# Designing a nanobody against a FeoA-like domain

The target was a ferrous iron transporter FeoA-like domain-containing protein from Thermoprotei, or possibly one domain of it.

Target sequence: MRHEKREVRLSDVEEGRIYRIVRIEGTRMVRRRILDLGLLPGLKIKVVRRAPLKDPIEVVAKGNPISIRRAEASYVVLEEVEE

Starting nanobody, numbered sequentially along the chain: QVQLVESGGGLVQAGGSLRLSCAASGRTFSINAMGWFRQAQGKEREFVATILVDVGVTYYTNSVKGRFTISRDDATNTVYLQMNSLKPEDTAIYYCAANKGNYLDPEGSERYYGYWGQGTQVTVSS

A model of the two together, with the target as the first chain:
Amino acid sequence: MRHEKREVRLSDVEEGRIYRIVRIEGTRMVRRRILDLGLLPGLKIKVVRRAPLKDPIEVVAKGNPISIRRAEASYVVLEEVEE
Amino acid sequence: QVQLVESGGGLVQAGGSLRLSCAASGRTFSINAMGWFRQAQGKEREFVATILVDVGVTYYTNSVKGRFTISRDDATNTVYLQMNSLKPEDTAIYYCAANKGNYLDPEGSERYYGYWGQGTQVTVSS
């Protein structure tokens, strides 16, 4: 059961999988910027585009597209959710 | 150091309302989330509601959605829990809680909520 815990950072996730935001790290200013994008703890998201050489990362949350810079995405901790 | 003081508990008939208050003092600049847990006699303490300080987003456990509303007064660092349509199963000691962890995990475990008030009793009679 130890391997069932799959926390990953948004900066490292694969396209097409559904994740839930577990927590947001970083300074208060960084967290505020992430919250202002609409990325909230508890929210389910799906990465829809992740160009290998490109920043930002595009996700969909509740049908809304959200674009987040890779550096900021590294502070968003996710867990995988079965569809 | 964060100190939390609850008030507003009491006895109320089923279907009634109560408003709880929690005032925070001390190092309040470190507070990212404030909320409420409750513990009924013989049961484990459970999450009720929380509010994110910076953006005002709220979270609720399912059994209280639509009946309870959490709000915050930024000027006084005070959080309120408006409890409407109270049921006997809402009877519990209600604890105000604030984050100790320096991150944002409002639906997290009691580990994240490291600061606690002494609790206020809410009793709902049928």

All structures and binding outcomes described here came from computation, and none was measured.

## CDR2 and the target's helix

Trial 1 introduced D54Y/V55S/Y103F into the starting nanobody and was predicted to weaken binding greatly. In CDR2, D54 had formed a salt bridge with target R28, and V55 had rested against target L35. In CDR3, Y103 had lain across target R23 and E25. The variant could not be placed reliably on the target. It had given up a negative charge, a nonpolar side chain and a ring hydroxyl at once, so no one loss could be blamed.

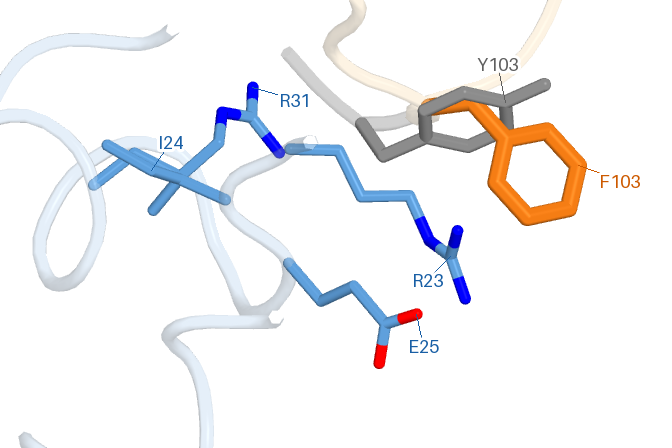
Y103F, overlaid on the earlier pose near target R23, I24 and E25, with the old side chain in gray, the new one in orange and target residues in blue. Throughout, dashed lines are the polar contacts of just the one model drawn; the discussion ignores those that don't recur across predictions.

Trial 2 made the single replacement D54P, which was also predicted to diminish binding sharply. No dependable pose emerged. Proline could not keep the salt bridge to target R28, and its ring also restricts the backbone, so lost charge pairing, a distorted CDR2 or both may have been responsible.

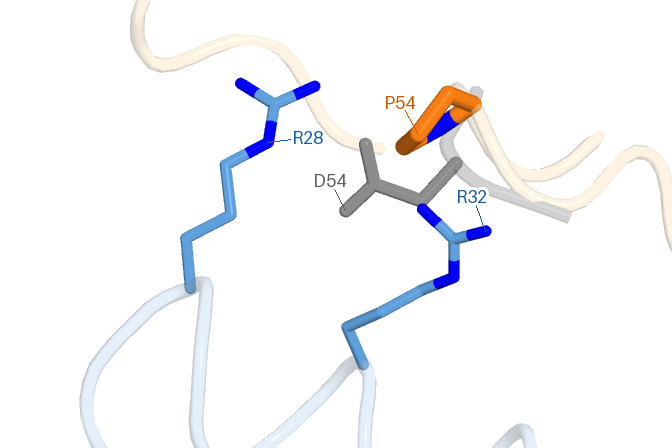
D54P, overlaid on the earlier pose beside target R28 and R32.

In trial 3, I31F/D54E/D105L gave a poorer predicted binder. The longer E54 kept the acidic charge and paired with both R28 and R31 of the target, while L105 lay against target R23 as the aspartate had. In CDR1, however, F31 lost the light contact that I31 had made with target R28, and the backbone hydrogen bond from binder F29 to that arginine disappeared. An added salt bridge was evidently not enough to offset the other changes.

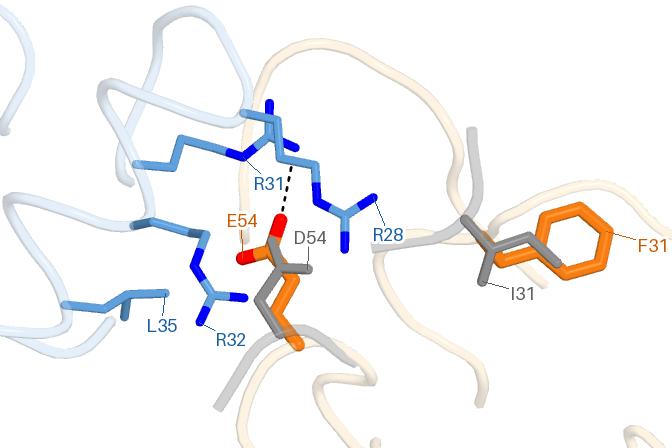
D54E and I31F with target R28, R31, R32 and L35.

Trial 4, N32Y/L52F/V55F, underperformed badly in silico. Binder N32 had hydrogen-bonded to target R31, while V55 and, more faintly, L52 had touched target L35. With aromatic rings at all three positions, the model found no convincing complex. Crowding against the helix was a plausible cause, and the starting design remained the current lead.

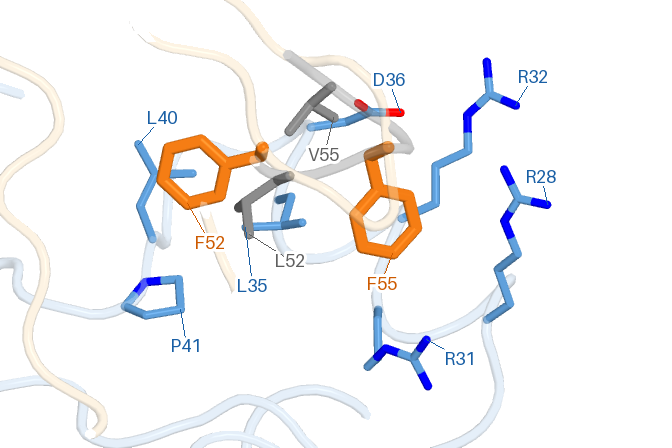
V55F and L52F near target R31, R32, L35 and L40.

## CDR1, CDR3 and the target's arginines

Trial 5 combined F29S/N32D/E107R and was predicted to boost binding. Where binder N32 had offered a neutral hydrogen bond to target R31, D32 formed salt bridges with both R28 and R31, a natural match for this positively charged helix. S29 kept the backbone hydrogen bond to target R28. In CDR3, R107 settled against target P41 and G42, which E107 had only grazed, although it brought a positive charge close to target R20. The gain could not be assigned to one replacement, and all three were carried forward in the current lead.

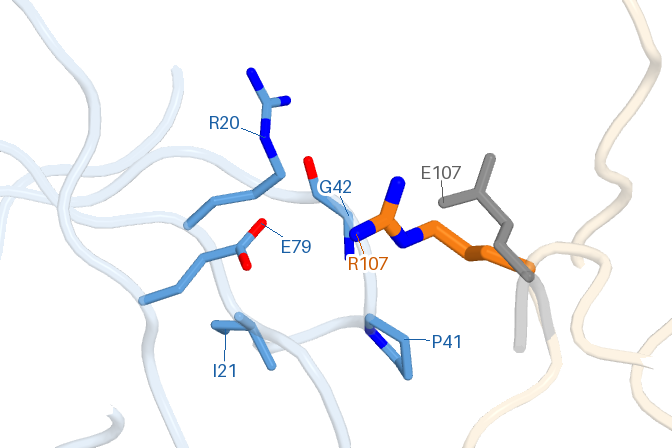
E107R with target R20, P41 and G42.

In trial 6, D32Y/L104Y/S109F was predicted to be very harmful, and the binding mode became uncertain. The replacement at binder position 32 removed the acid that paired with target R28 and R31. L104 had nestled among target I24, L35 and P41 while forming a backbone-to-backbone hydrogen bond with I24, and tyrosine may have fitted that space poorly. S109 had made no lasting contact with the target.

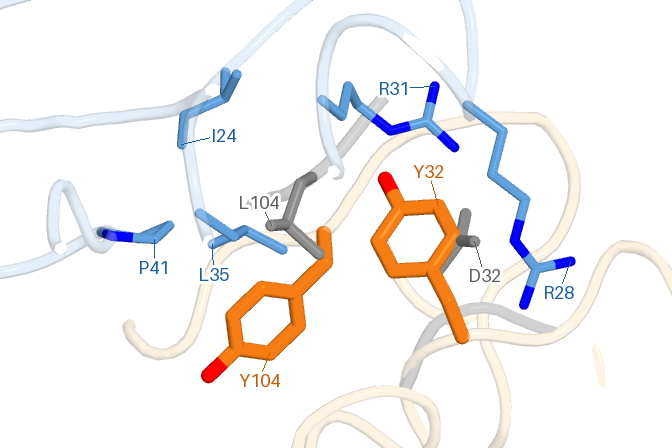
L104Y and D32Y, overlaid on the earlier pose with target I24, R28, R31, L35 and P41.

Trial 7, S29E/Y59W/R107M, produced a much poorer predicted binder. E29 preserved the backbone hydrogen bond to target R28. In CDR2, W59 still leaned on target P41 but lacked the hydroxyl of Y59, and the hydrogen bond to the P41 backbone was lost. M107 only brushed P41, and contact with target L35 passed from binder V55 to L52. A looser hold around P41 may have outweighed any relief from removing the positive charge near target R20.

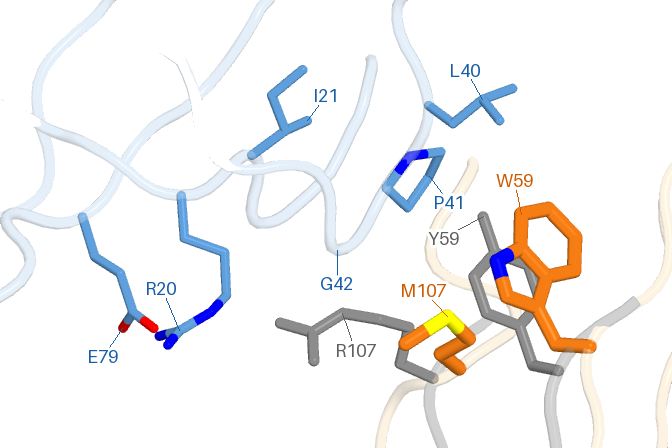
R107M and Y59W with target R20, L40, P41 and G42.

Trial 8 restored the original phenylalanine with S29F, a replacement predicted to be harmless but no real help. The binder's hydrogen bond to target R28 came from the backbone at this position and had persisted with phenylalanine, serine and glutamate alike. The result suggested that the gain in trial 5 had come from N32D, E107R or both. The current lead kept S29.

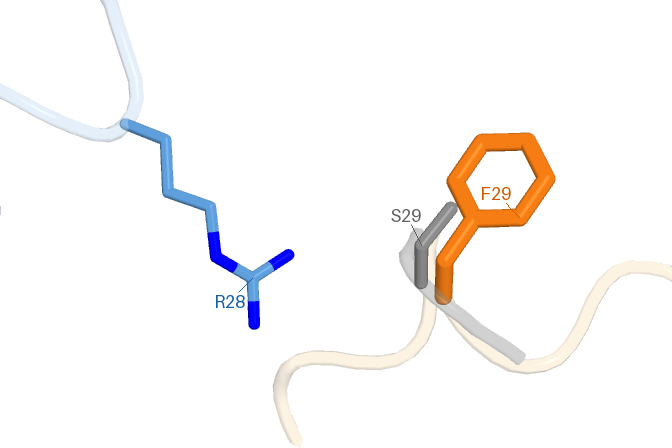
S29F beside target R28.

## Around the target's P41 and R28

In trial 9, P106S alone was predicted to weaken binding severely. Binder P106 had rested against target P41, and the serine variant had no well-defined pose. Proline supplies a compact nonpolar surface and limits the motion of a loop, and the small, polar serine probably did neither job for CDR3.

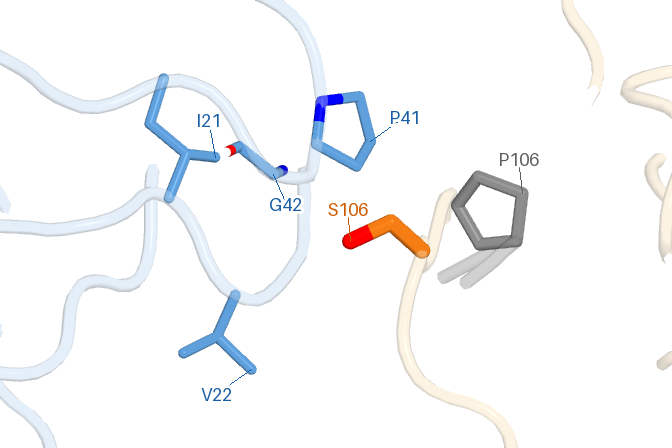
P106S near target V22, P41 and G42.

Trial 10, S29T/Y59T/D105N, fell far short of the current lead in silico and yielded no trustworthy complex. Threonine was probably too short to reproduce the ring contact and hydrogen bond that binder Y59 had made with target P41. N105 also removed a negative charge beside target R23. Binder position 29 had bonded to target R28 through its backbone and seemed the least likely cause, though the effects were not separated.

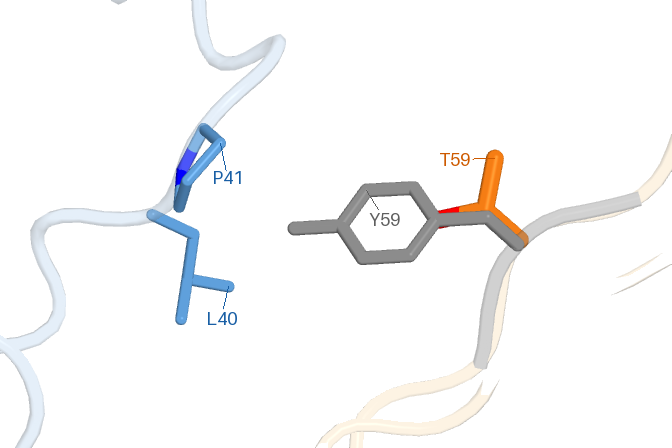
Y59T, overlaid on the earlier pose beside target L40 and P41.

Trial 11 tested I31D, which was predicted to diminish binding. In the current lead, the backbone of binder I31 had hydrogen-bonded to target R28, but D31 made no persistent contact. The binder's other links to R28 went too: the backbone hydrogen bond from S29 and the salt bridges from D32 and D54. The extra acid may have shifted CDR1 or repelled the nearby aspartates. Placing a negative charge near an arginine-rich surface did not guarantee a salt bridge.

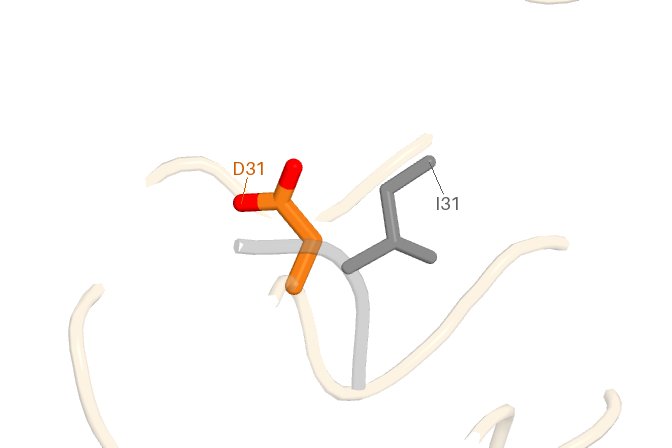
I31D, with no target residue close enough to be drawn.

In trial 12, V53T/L104Y/R107E was predicted to be strongly harmful, and the model could not settle on a pose. Binder V53 had made only glancing contact with target R28. The other replacements put a larger ring in the leucine's place among target I24, L35 and P41, and returned the original glutamate to the site beside target P41 and G42. L104Y was shared with trial 6, which made it a suspect without proving its role.

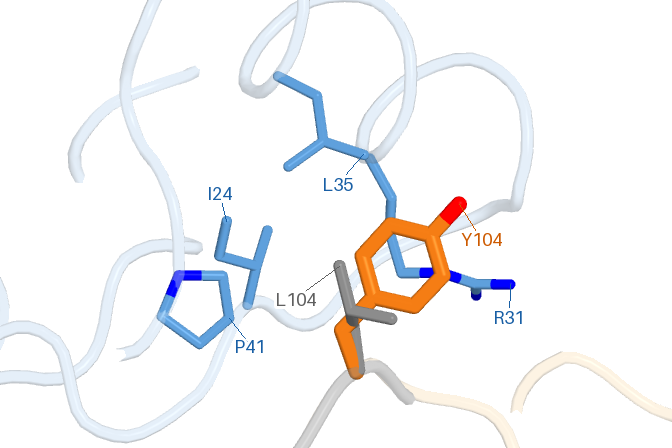
L104Y with target I24, R31, L35 and P41.

Trial 13, Y59W/N102E/D105L, was likewise a far poorer predicted binder, with no reliable placement on the target. W59 again lacked the hydroxyl for bonding to the backbone of target P41, and L105 removed the acid next to target R23. Binder N102 had made a backbone hydrogen bond with target R31, which glutamate could in principle have kept. Y59W and D105L had each appeared in an earlier unfavorable combination, but neither had been tested alone.

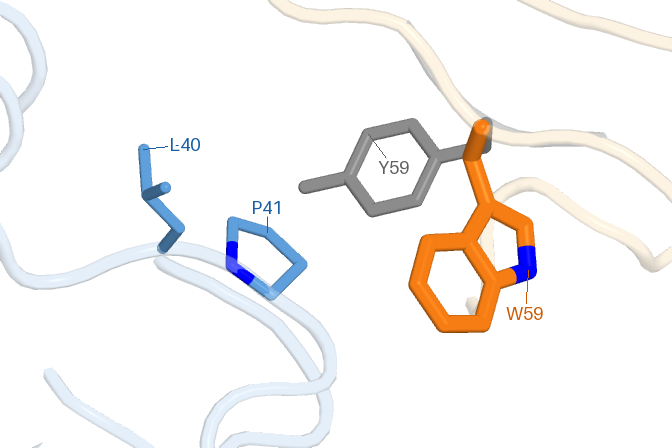
Y59W, overlaid on the earlier pose near target L40 and P41.

## CDR3 and the target's strand

Trial 14 introduced P106Y and was predicted to diminish binding greatly. Whereas the proline had contacted target P41, the tyrosine spread over target R20, I21, V22, P41 and G42. It also formed a backbone-to-backbone hydrogen bond with V22 and a hydrogen bond with target E79. Binder R107 gained a salt bridge with target E7 and a contact with V22.

Meanwhile, binder L104 lost its side-chain contacts with target I24 and P41 and moved against target R31, and the backbone of binder I31 let go of target R28. The new contacts apparently came at the cost of a better-fitting arrangement. Together with P106S, this suggested that proline helped hold CDR3 in a suitable shape.

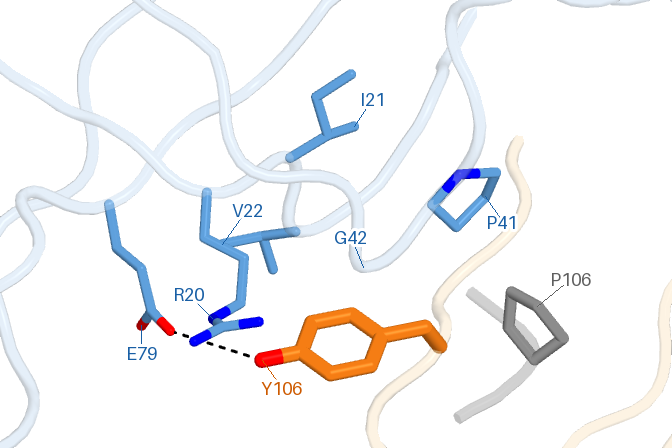
P106Y with target R20, I21, V22, P41, G42 and E79.

In trial 15, G101P was predicted to strengthen binding. The glycine in CDR3 had made no stable contact, and the proline only grazed target R31, so the benefit was probably indirect. Neighboring N102 gave up its backbone hydrogen bond with target R31 and instead lay against target G26, bonding with it backbone to backbone. Binder D54 gained a salt bridge with target R32, while V55 left target L35 and Y103 left target R23. Exchanging flexible glycine for proline may have steadied the loop in a favorable conformation. This variant became the current lead.

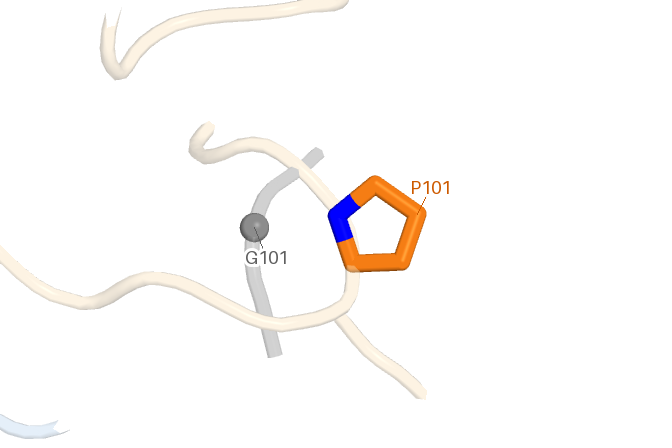
G101P, with the old binder overlaid on the new pose and no target residue close enough to be drawn.

Trial 16 tested L104Y by itself, and it underperformed by a wide margin in silico. In the current lead, L104 sat against target L35 and P41 and kept its backbone hydrogen bond with target I24. The tyrosine variant had no credible pose, suggesting that a broad ring with a polar tip did not suit this nonpolar site. The replacement might therefore have been enough to account for trials 6 and 12.

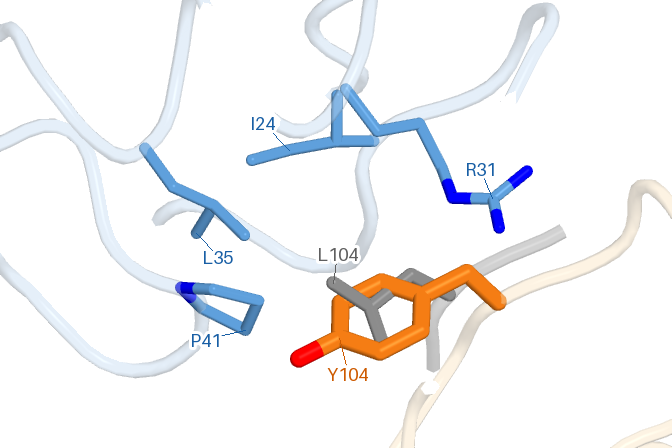
L104Y among target I24, R31, L35 and P41.

In trial 17, L104A was predicted to weaken binding drastically, again leaving the pose unresolved. Alanine had the same backbone groups for bonding to target I24, but its methyl group probably could not reach target L35 and P41. With both a larger and a smaller residue disfavored, the site appeared to select for shape as well as nonpolar character.

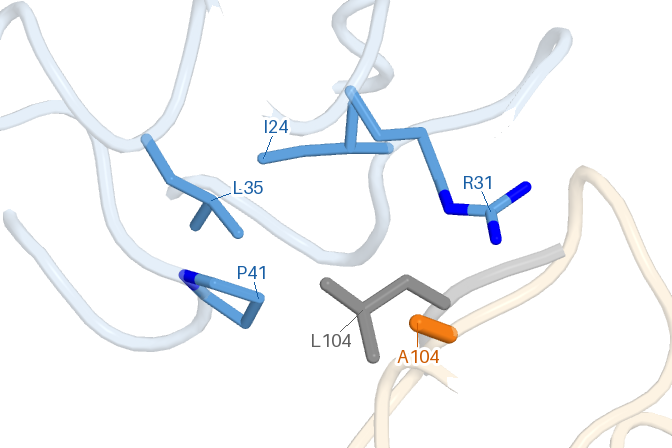
L104A, overlaid on the earlier pose with target I24, R31, L35 and P41.

## CDR1 and CDR3 beside the helix

Trial 18, I31W, left predicted binding essentially unchanged. Binder I31 had been only in slight contact with target R28, and W31 formed a hydrogen bond to it through the backbone. That bond brought no clear advantage, and the contacts did not explain why. The position seemed to tolerate a bulky neutral side chain better than the aspartate of trial 11. The current lead kept I31.

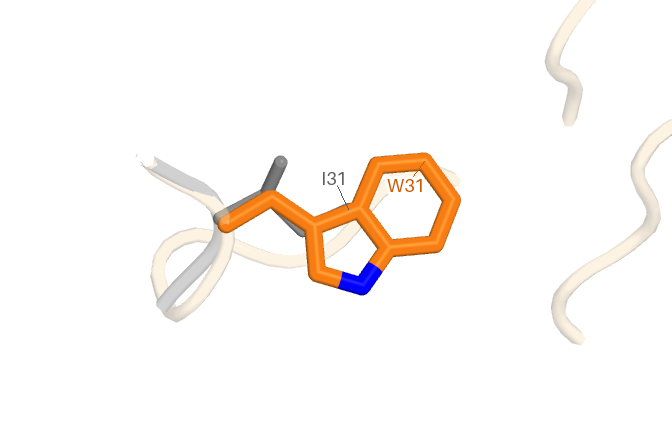
I31W, with no target residue near enough to be shown.

In trial 19, L104D was predicted to be highly harmful, and no clear binding mode was found. Aspartate put a short, charged side chain where leucine had covered target L35 and P41. Burying a carboxylate there would probably have cost favorable interactions with water, and the nearby target R31 evidently did not compensate.

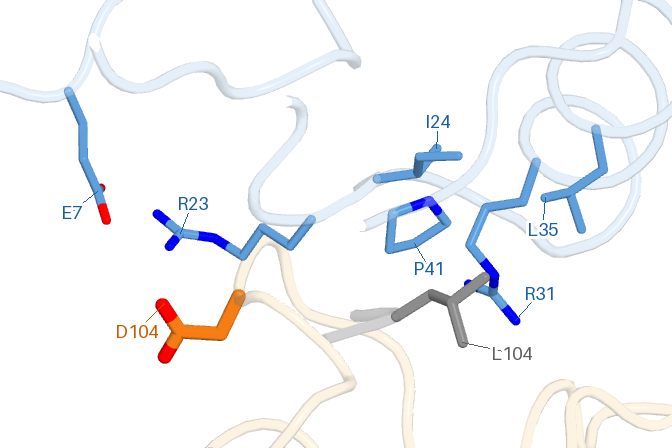
L104D, overlaid on the earlier pose near target I24, R31, L35 and P41.

## The complete interface

The best design overall was that of trial 15, carrying F29S/N32D/G101P/E107R. It was a far better predicted binder than the starting nanobody, although the modelled interface was only moderately certain.

Final sequence: QVQLVESGGGLVQAGGSLRLSCAASGRTSSIDAMGWFRQAQGKEREFVATILVDVGVTYYTNSVKGRFTISRDDATNTVYLQMNSLKPEDTAIYYCAANKPNYLDPRGSERYYGYWGQGTQVTVSS

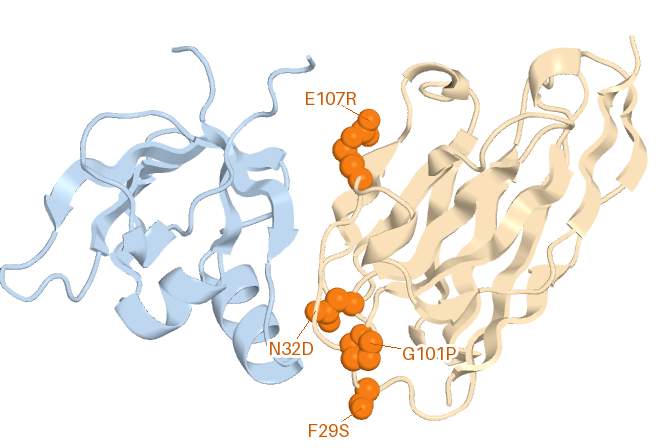
The whole final complex, with the target in pale blue, the binder in pale orange and the side chains that differ from the start as orange spheres.

## What the target wants from a binder

At the target's helix, the predictions favored well-placed acids. Binder D32 paired with target R28 and R31, and binder D54 with target R28 and R32, supported by a backbone hydrogen bond from binder S30 to target R31. Variants that removed either acid fared much worse in silico, while an extra acid at binder position 31 was also disfavored. Binder position 29 accepted serine or phenylalanine, and position 31 isoleucine or tryptophan.

At the nonpolar patch formed by target L35 and P41, the predictions favored leucine at binder position 104 over tyrosine, alanine or aspartate. They also favored proline at 106 against target P41. Binder Y59 offered that same residue both a ring and a hydrogen bond, though the evidence for keeping it came only from combined replacements.

Along the target's strand and adjoining loop, the predictions favored a CDR3 with proline at 101 and with the backbones of N102 and L104 bonded to target G26 and I24, respectively. Binder Y103 lay against target E25, D105 against target V22 and R23, and Y112 hydrogen-bonded to target R23. Overall, the predictions favored keeping this close-fitting loop and the acids facing the helix, and avoiding bulky replacements that added contacts while displacing L104.